The target is acetylglutamate kinase from Priestia koreensis, possibly just one domain of it: MAWTRMIMISIAFDLPDESLTTTRLFRNALDMGSLFAEYCGKEKGDQLTKLLQKHLQMMIELVRSSKENAAEAEKIEHDWFLNAHHLADFLYEIHPYQPNEWVQQIFAHYLTLLKTASIFILSGHFYSSITIYDQIEEQALKLSSLFYKILLYTNKN

The starting design is an 88-residue minibinder: NSKELEELIAKYLDAIVTRDDEAALEELKEKFASNPKEFSKAFLKIIRKTKDKEEKSIYLAIFMVAASYAGDFELMKEGLKLIKELKQ

Predicted starting complex, target first:
């Protein structure tokens, strides 16, 4: 999750390290998809990789468009939350560990915190963005725990 | 009482911001979670009275942390609205 903050900063300041940071985030999505492929099959692993990479791509595009085009940023934000709904549906189809609404709420909380951090970074309130990022890490741990619990249940079944 | 709650929140914010008091932040989060409606009202009064934009942004960040900890998505939306107003 530190890579998420680094990408937002790189976009906000047009820094040259953006492509390296993006590559590291996309590798993390690929690693999670590969782990799911070991337990749920290649097709499910590939689907998860695609959903996670789309989530990351939309986050990057949202921060970029928020600098330049408010109308496009609104559309990207809508699609970003819709992709989170697809992620919740995907996880529920693999194993209904928790109610689908509960999973959707975790994603909604996480995305709202990411949006908040991006606003603080783009407006130059960097100390405030650090404070929000600590809470983002707590929510990311909830998401990671959910992913691993689904794998554990799938392995036992 | 609302005025007593405002004084309590102001004390926590001073400890958190000026002394980096982690225990004060955790206690504020727990108290906020125990009574989100009344605590948020008092917290928002303090935020609205804050004139310095950087100080206001820090209080709003703490508000968002507390609202998220409490699991109160409606309060998170309210805080986000105020954060957007800082951006103008």
């Amino acid at each position: 999750m530190a890579w998420t903050r680094m990408i937002m900063i790189s976009i906000a300041f047009d820094l040259p390290d953006e492509s390296l940071t993006t590559t590291r985030l996309f590798r993390n999505a690929l690693d999670m998809g590969s782990l799911f492929a070991e337990y749920c099959g290649k097709e499910k692993g590939d689907q998860l990789t695609k959903l996670l990479q789309k989530h990351l791509q939309m986050m990057i595009e949202l921060v970029r468009s928020s600098k330049e085009n408010a109308a496009e940023a609104e559309k990207i934000e809508h699609d970003w939350f819709l992709n989170a709904h697809h992620l919740a549906d995907f996880l529920y189809e693999i194993h209904p560990y928790q109610p689908n609404e509960w999973v959707q709420q975790i994603f909604a909380h996480y995305l709202t915190l990411l949006k908040t951090a991006s606003i603080f970074i783009l407006s130059g309130h960097f100390y405030s963005s650090i404070t929000i990022y600590d809470q983002i890490e707590e929510q990311a741990l909830k998401l990671s725990s959910l992913f691993y619990k689904i794998l554990l249940y799938t392995n036992k079944n | 009482n609302s005025k007593e709650l405002e004084e309590l929140i102001a004390k926590y914010l001073d400890a958190i911001v000026t002394r980096d008091d982690e225990a004060a932040l955790e206690e504020l989060k727990e108290k906020f979670a125990s009574n989100p409606k009344e605590f948020s009202k008092a917290f928002l009064k303090i935020i609205r009275k804050t004139k310095d934009k950087e100080e206001k942004s820090i209080y709003l960040a703490i508000f968002m942390v507390a609202a998220s900890y409490a699991g109160d998505f409606e309060l998170m939306k309210e805080g986000l609205k105020l954060i957007k107003e800082l951006k103008q």

The site is mostly helical. Binder helix 4 lies against target Phe120, the loop residue His125 and the stretch from Tyr127 to Gln135, while binder helix 5 follows the target from Ala108 to Phe120. All structures and binding effects here are predictions and may be mistaken. Each step makes replacements in the incumbent, the best design so far, and is compared with it.

What happens on changing lysine 29 to arginine in helix 2 and alanine 61 to serine in helix 4? The variant ranks far lower and is dropped. Binder Lys29 only grazes target Glu138, whereas Ala61 nestles among target Phe120, Ser128, Thr131 and Ile132. Burying a hydroxyl there could be costly, but the variant has no reliable modelled placement, and the two replacements cannot be judged separately.

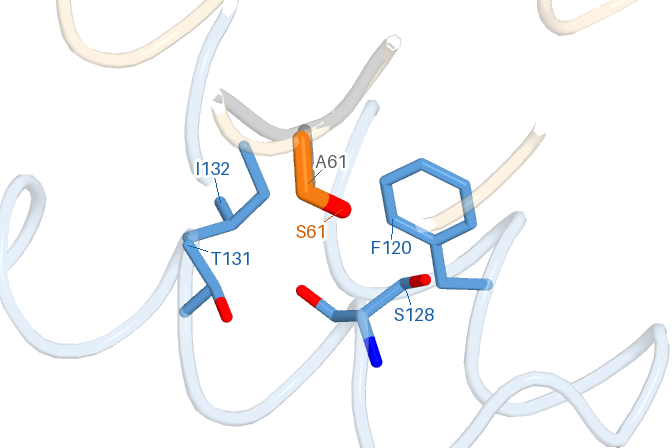
Alanine 61 to serine, overlaid on the earlier pose, with the old side chain gray, the new one orange, and target Phe120, Ser128, Thr131 and Ile132 blue. Dashes in these pictures mark polar contacts in a single prediction; some don't hold up in repeat predictions, and the text doesn't count them.

How does phenylalanine 43 to leucine, in helix 3, fare? It is predicted to impair binding, so Phe43 stays. This residue has no consistent contact with the target, and the variant's position is uncertain. Contacts do not explain the result, though the ring may support the binder's own fold.

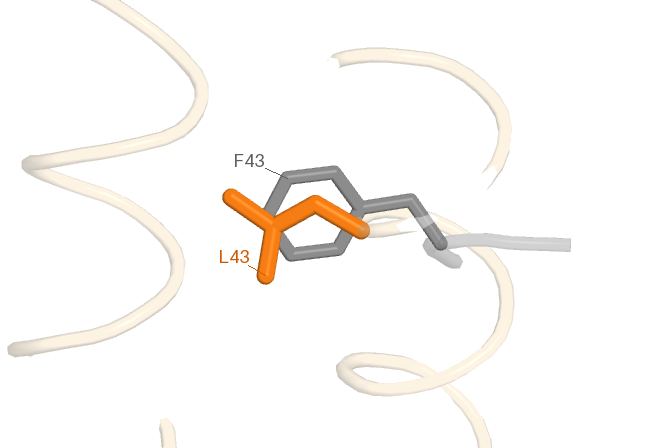
Phenylalanine 43 to leucine, with no target residue near enough to draw.

What follows from phenylalanine 73 to threonine in helix 5? The design ranks far lower and is set aside. Binder Phe73 rests against target Ala108, His109 and Thr112, and with threonine no dependable complex emerges. The starting design may rely on the broad ring to seat this end of the helix.

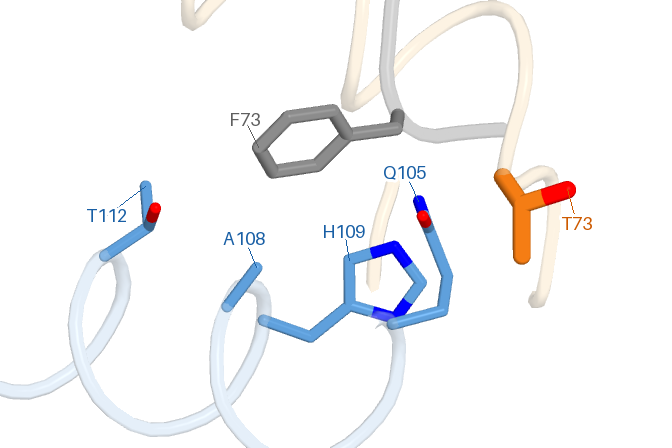
Phenylalanine 73 to threonine, with target Gln105, Ala108, His109 and Thr112.

What does isoleucine 58 to methionine do in helix 4? It ranks lower, leaving the incumbent in place. Binder Ile58 leans on target Tyr127, and its backbone hydrogen-bonds to target Ser128. Methionine is also nonpolar, so that property alone seems insufficient here, but its contacts are too uncertain to say more.

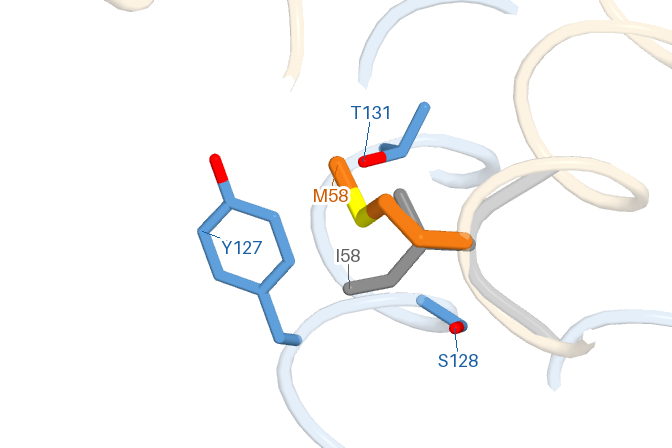
Isoleucine 58 to methionine, overlaid on the earlier pose, with target Tyr127, Ser128 and Thr131.

How does the design respond to tyrosine 69 to leucine, also in helix 4? The replacement is predicted to impair binding and is not kept. Binder Tyr69 merely brushes target Gln135, and the leucine variant cannot be placed with confidence. So faint a contact offers little explanation.

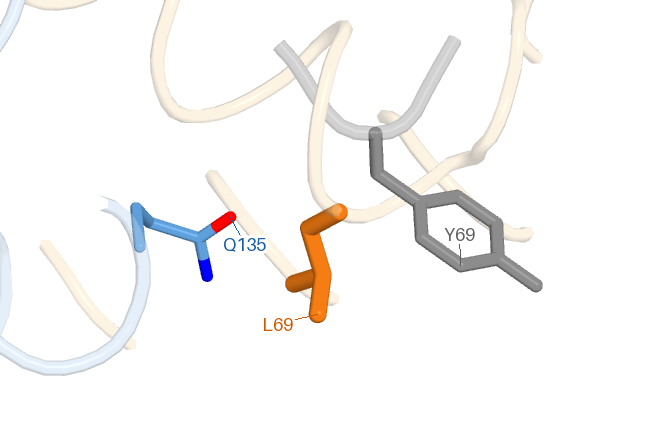
Tyrosine 69 to leucine, with target Gln135.

What comes of pairing glutamate 54 to glutamine in helix 4 with leucine 80 to glutamine in helix 5? The pair ranks far lower and is discarded. Binder Glu54 hydrogen-bonds to target His125, and Leu80 lies against target Thr116, but the variant has no trustworthy pose. Removing a charge may weaken the hydrogen bond, and an amide may suit the leucine's packing site poorly. Either or both could be responsible.

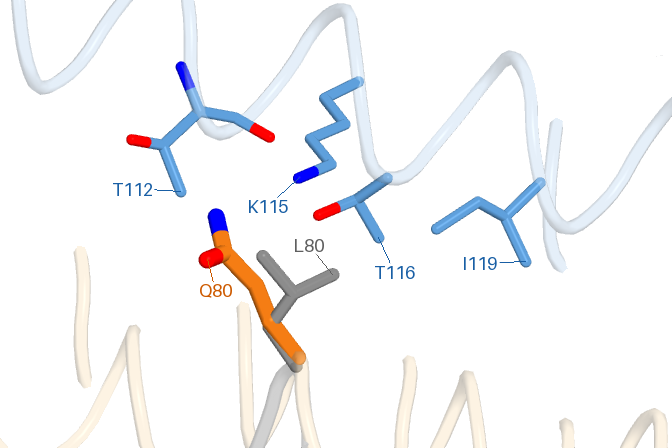
Leucine 80 to glutamine, overlaid on the earlier pose, with target Thr112, Lys115, Thr116 and Ile119.

What is the effect of serine 68 to asparagine in helix 4? It is predicted to impair binding greatly, and serine remains. Binder Ser68 both touches and hydrogen-bonds to target Gln135. Asparagine can form hydrogen bonds too, so its greater bulk or different geometry may be the trouble, although the variant gives no clear arrangement to inspect.

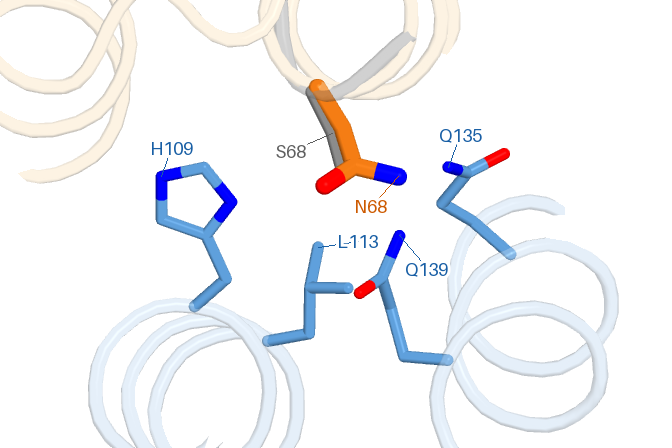
Serine 68 to asparagine, overlaid on the earlier pose, with target His109, Leu113, Gln135 and Gln139.

Where does isoleucine 58 to proline leave the design? It ranks higher and becomes the incumbent. Binder Pro58 still meets target Tyr127, but its backbone bond to target Ser128 is gone, as is the bond from binder Glu54 to target His125. Meanwhile, binder Leu80 gains contact with target Lys115, and binder Leu86 with target Phe120. Proline restricts the backbone and often bends helices, so it may shift the binder toward closer packing along helix 5.

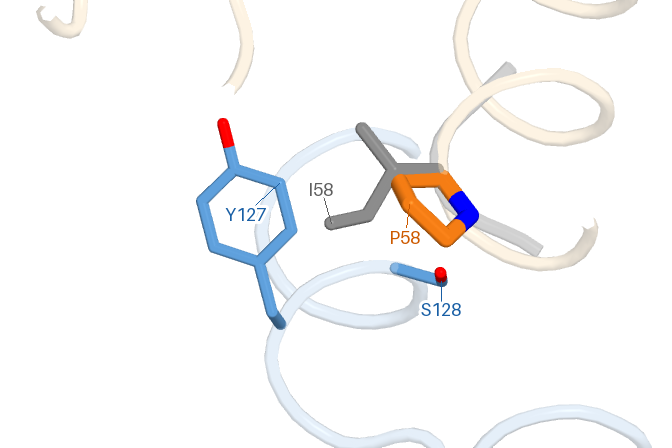
Isoleucine 58 to proline, with target Tyr127 and Ser128.

What about leucine 60 to phenylalanine in helix 4? This step ranks lower and is not carried forward. Binder Leu60 only skims target Phe120, and the variant has no well-defined placement. The larger ring may fit poorly in this proline-containing helix, but the contacts do not show why.

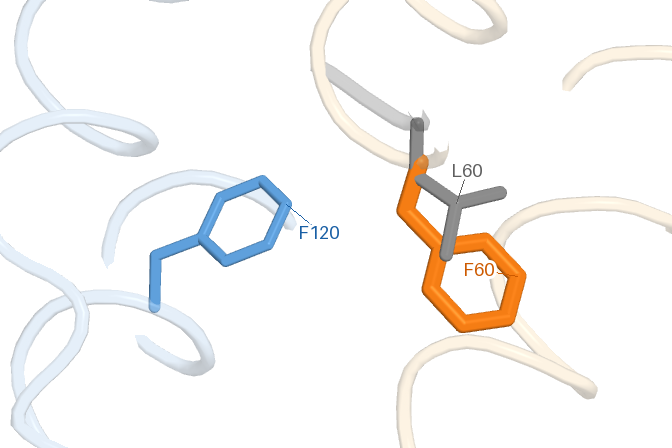
Leucine 60 to phenylalanine, with target Phe120.

How does proline 58 to tyrosine compare? It is predicted to improve binding and is adopted. Binder Tyr58 packs against target Thr131 instead of Tyr127 and recovers the backbone bond to target Ser128. Binder Glu54 again bonds to target His125, and binder Ser57 reaches target Phe120 as binder Leu86 leaves it. A more regular helical backbone plausibly restores these hydrogen bonds.

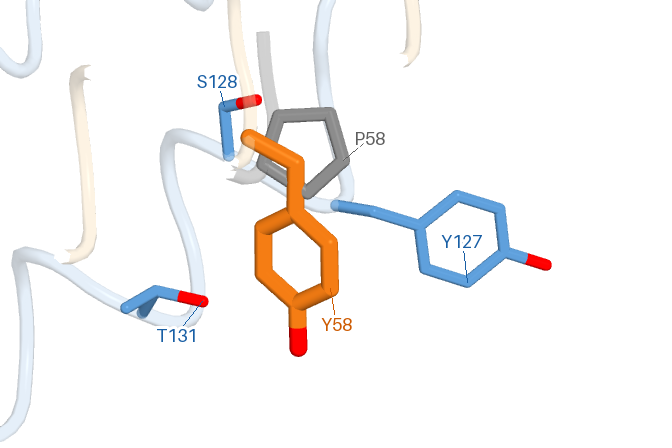
Proline 58 to tyrosine, with target Tyr127, Ser128 and Thr131.

What results from tyrosine 58 to lysine together with lysine 87 to leucine in helix 5? The design ranks higher, and both replacements enter the incumbent. Binder Lys58 keeps the backbone bond to target Ser128 and trades target Thr131 for Tyr127, while binder Val65 also loses Thr131. Where binder Lys87 meets only target Ile119, Leu87 covers target Ile119, Leu122 and Ser123, and its neighbour Leu86 regains target Phe120. Leucine seems well suited to this largely nonpolar patch, though this step alone cannot divide the credit.

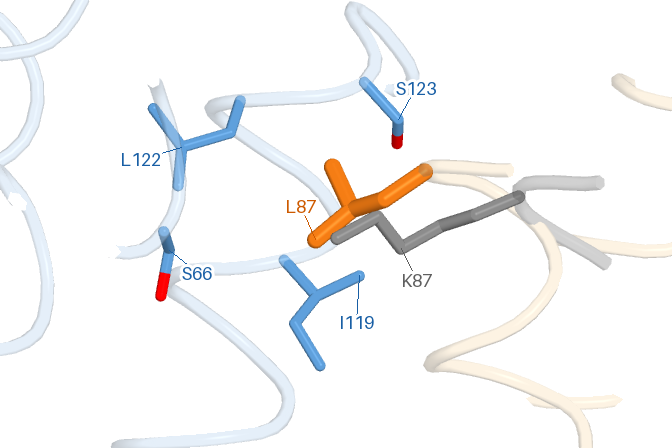
Lysine 87 to leucine, with target Ser66, Ile119, Leu122 and Ser123.

What does serine 57 to alanine do in helix 4? Predicted binding is about the same, and the incumbent stands. Alanine gives up the side-chain hydrogen bond to target Ser128 but retains the backbone bond and the packing against target Phe120 and His125. The hydroxyl therefore appears dispensable.

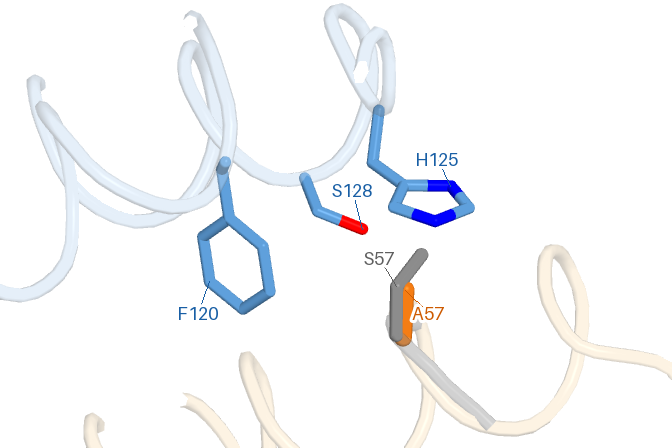
Serine 57 to alanine, with target Phe120, His125 and Ser128.

How does valine 17 to isoleucine, in helix 1, turn out? The ranking hardly moves, so valine stays. Binder Val17 makes no lasting target contact, and the longer isoleucine just reaches target Tyr127. A glancing touch at the rim probably buries too little surface to matter.

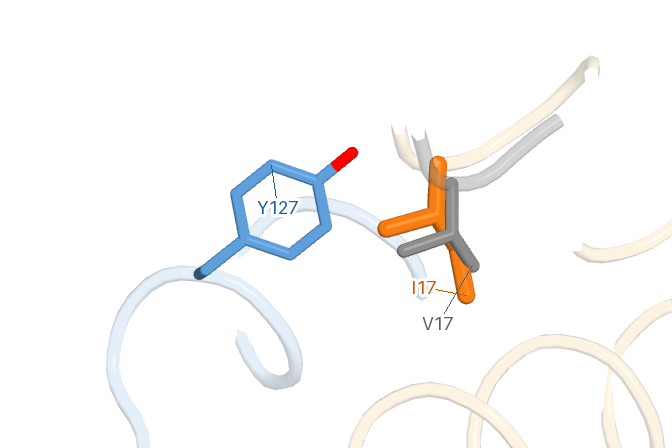
Valine 17 to isoleucine, with target Tyr127.

What happens with isoleucine 83 to leucine in helix 5? It is predicted to impair binding and is rejected. Leucine keeps isoleucine's contacts with target Ile119 and Phe120 and adds target Thr116, while binder Val65 regains target Thr131. However, binder Lys84 loses the incumbent's salt bridge to target Glu74, and binder Leu86 parts from target Phe120. Isoleucine's branching may fit better, since these mixed contact changes do not settle the cause.

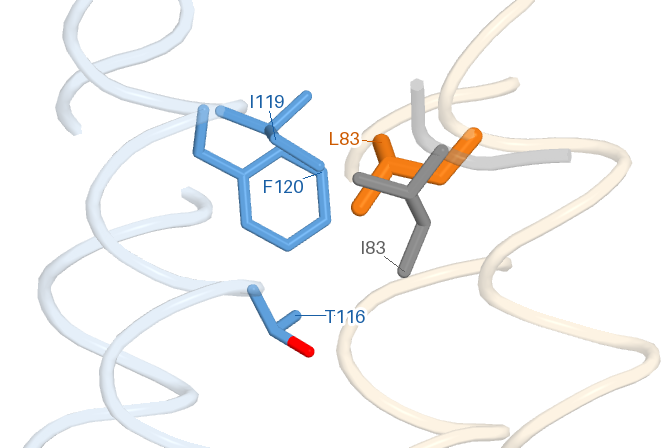
Isoleucine 83 to leucine, with target Thr116, Ile119 and Phe120.

What follows from tyrosine 69 to arginine? The variant ranks about level with the incumbent and is not retained. In place of tyrosine's faint touch on target Gln135, Arg69 forms a salt bridge with target Glu138, as does binder Lys29. Binder Met64 gains target Thr116 and Ile132, but binder Leu86 and Leu87 lose target Phe120 and Leu122, respectively. The changes may offset each other, and exposed salt bridges often add little because water competes for the charges.

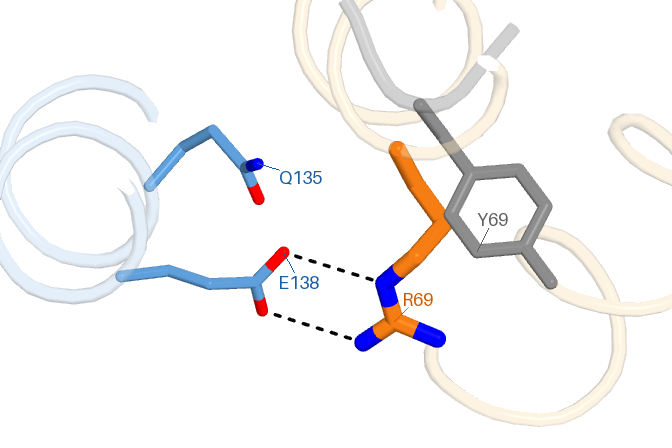
Tyrosine 69 to arginine, with target Gln135 and Glu138.

What is the effect of lysine 58 to tyrosine with Leu87 present? Predicted binding is essentially unchanged, and Lys58 stays. Tyrosine meets target Thr131 instead of Tyr127 and lacks the backbone bond to target Ser128. Elsewhere, packing grows at target Thr116 and Thr131 and shrinks at target Phe120, and the bridge to target Glu74 disappears. Since either residue serves at position 58, the earlier paired gain probably comes from Leu87.

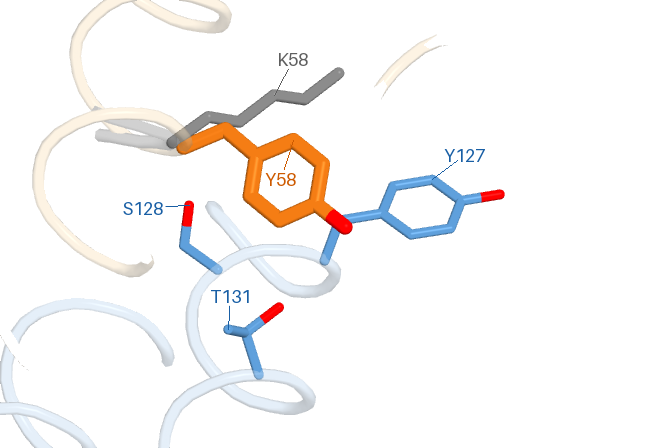
Lysine 58 to tyrosine, with target Tyr127, Ser128 and Thr131.

How does leucine 60 to phenylalanine fare in the present incumbent? It ranks about the same and is left out. Both side chains only graze target Phe120. Binder Leu87 shifts from target Ile119 and Leu122 to Phe120, which binder Leu86 leaves, while binder Val65 and Leu80 gain target Thr131 and Thr112, respectively. The earlier penalty seems to depend on the surrounding sequence, which now differs at positions 58 and 87.

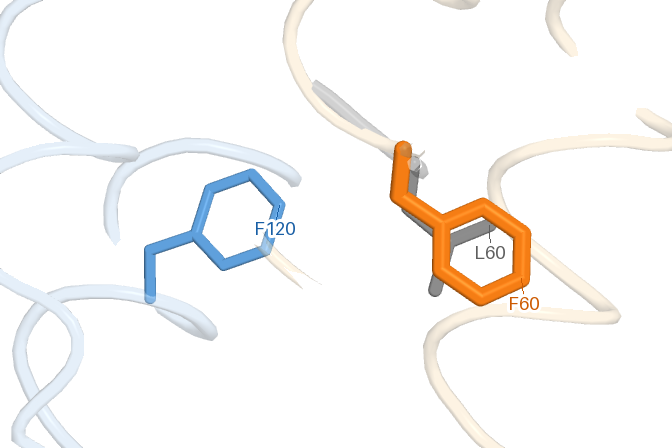
Leucine 60 to phenylalanine, beside target Phe120.

And how does phenylalanine 73 to threonine fare in the present incumbent? It is predicted to improve binding and is kept. By now binder Phe73 contacts only target Ala108, and Thr73 exchanges that contact for a hydrogen bond to target His109. Binder Lys29 gains a salt bridge to target Glu138, and binder Met64 and Val65 gain target Ile132 and Thr131, respectively. The bridge to target Glu74 is lost, along with the contacts of binder Leu86 with target Phe120 and binder Leu87 with target Leu122. The reversal from the earlier attempt suggests that the ring becomes expendable once it packs less and the binder is better anchored elsewhere.

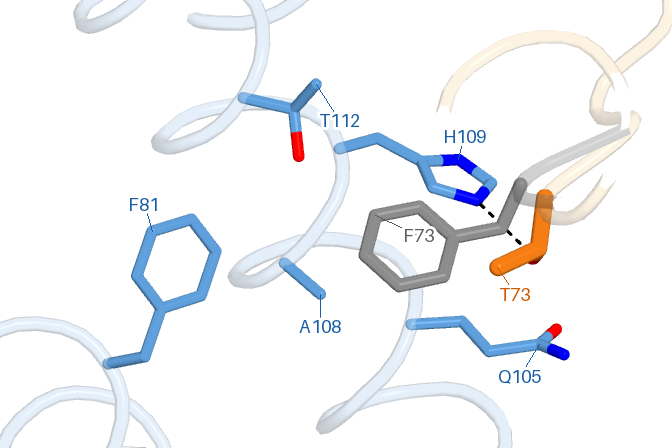
Phenylalanine 73 to threonine, with target Phe81, Gln105, Ala108, His109 and Thr112.

The best design overall carries isoleucine 58 to lysine, phenylalanine 73 to threonine and lysine 87 to leucine. It ranks far higher than the start, and its interface is predicted with confidence.

Its sequence is: NSKELEELIAKYLDAIVTRDDEAALEELKEKFASNPKEFSKAFLKIIRKTKDKEEKSKYLAIFMVAASYAGDTELMKEGLKLIKELLQ

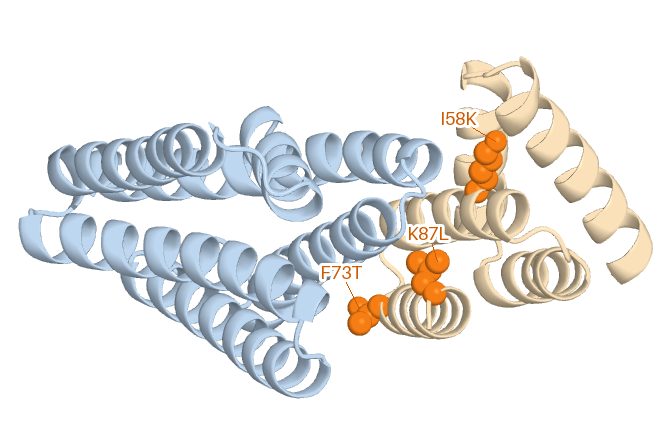
The whole final complex, with the target pale blue, the binder pale orange and the side chains that differ from the start as orange spheres.

Against this target, the predictions favor nonpolar packing along two binder helices, edged by hydrogen bonds. On helix 4, they favor a small Ala61 among target Phe120, Ser128, Thr131 and Ile132, with binder Met64 and Val65 alongside and a compact Ser68 bonding to target Gln135. Binder Glu54 bonds to target His125, and the backbone at positions 57 and 58 bonds to target Ser128. Serine or alanine serves at 57, and lysine or tyrosine at 58.

On helix 5, nonpolar Met76, Leu80, Ile83 and Leu87 carry the modelled packing, with the latter two covering target Ile119 and Phe120. Threonine at 73 is favored for its bond to target His109 in the design with Lys58 and Leu87, though the starting design prefers phenylalanine. At the edges, binder Lys29 and Lys84 pair with target Glu138 and Glu77, respectively, while an extra bridge from position 69 brings no predicted gain.

The predictions argue against asparagine at 68, methionine at 58 and leucine at 43, 69 or 83, and less certainly against polar replacements at 61 and 80, which are tested only in pairs. Each preference belongs to the design in which it is tested and may shift when other positions change.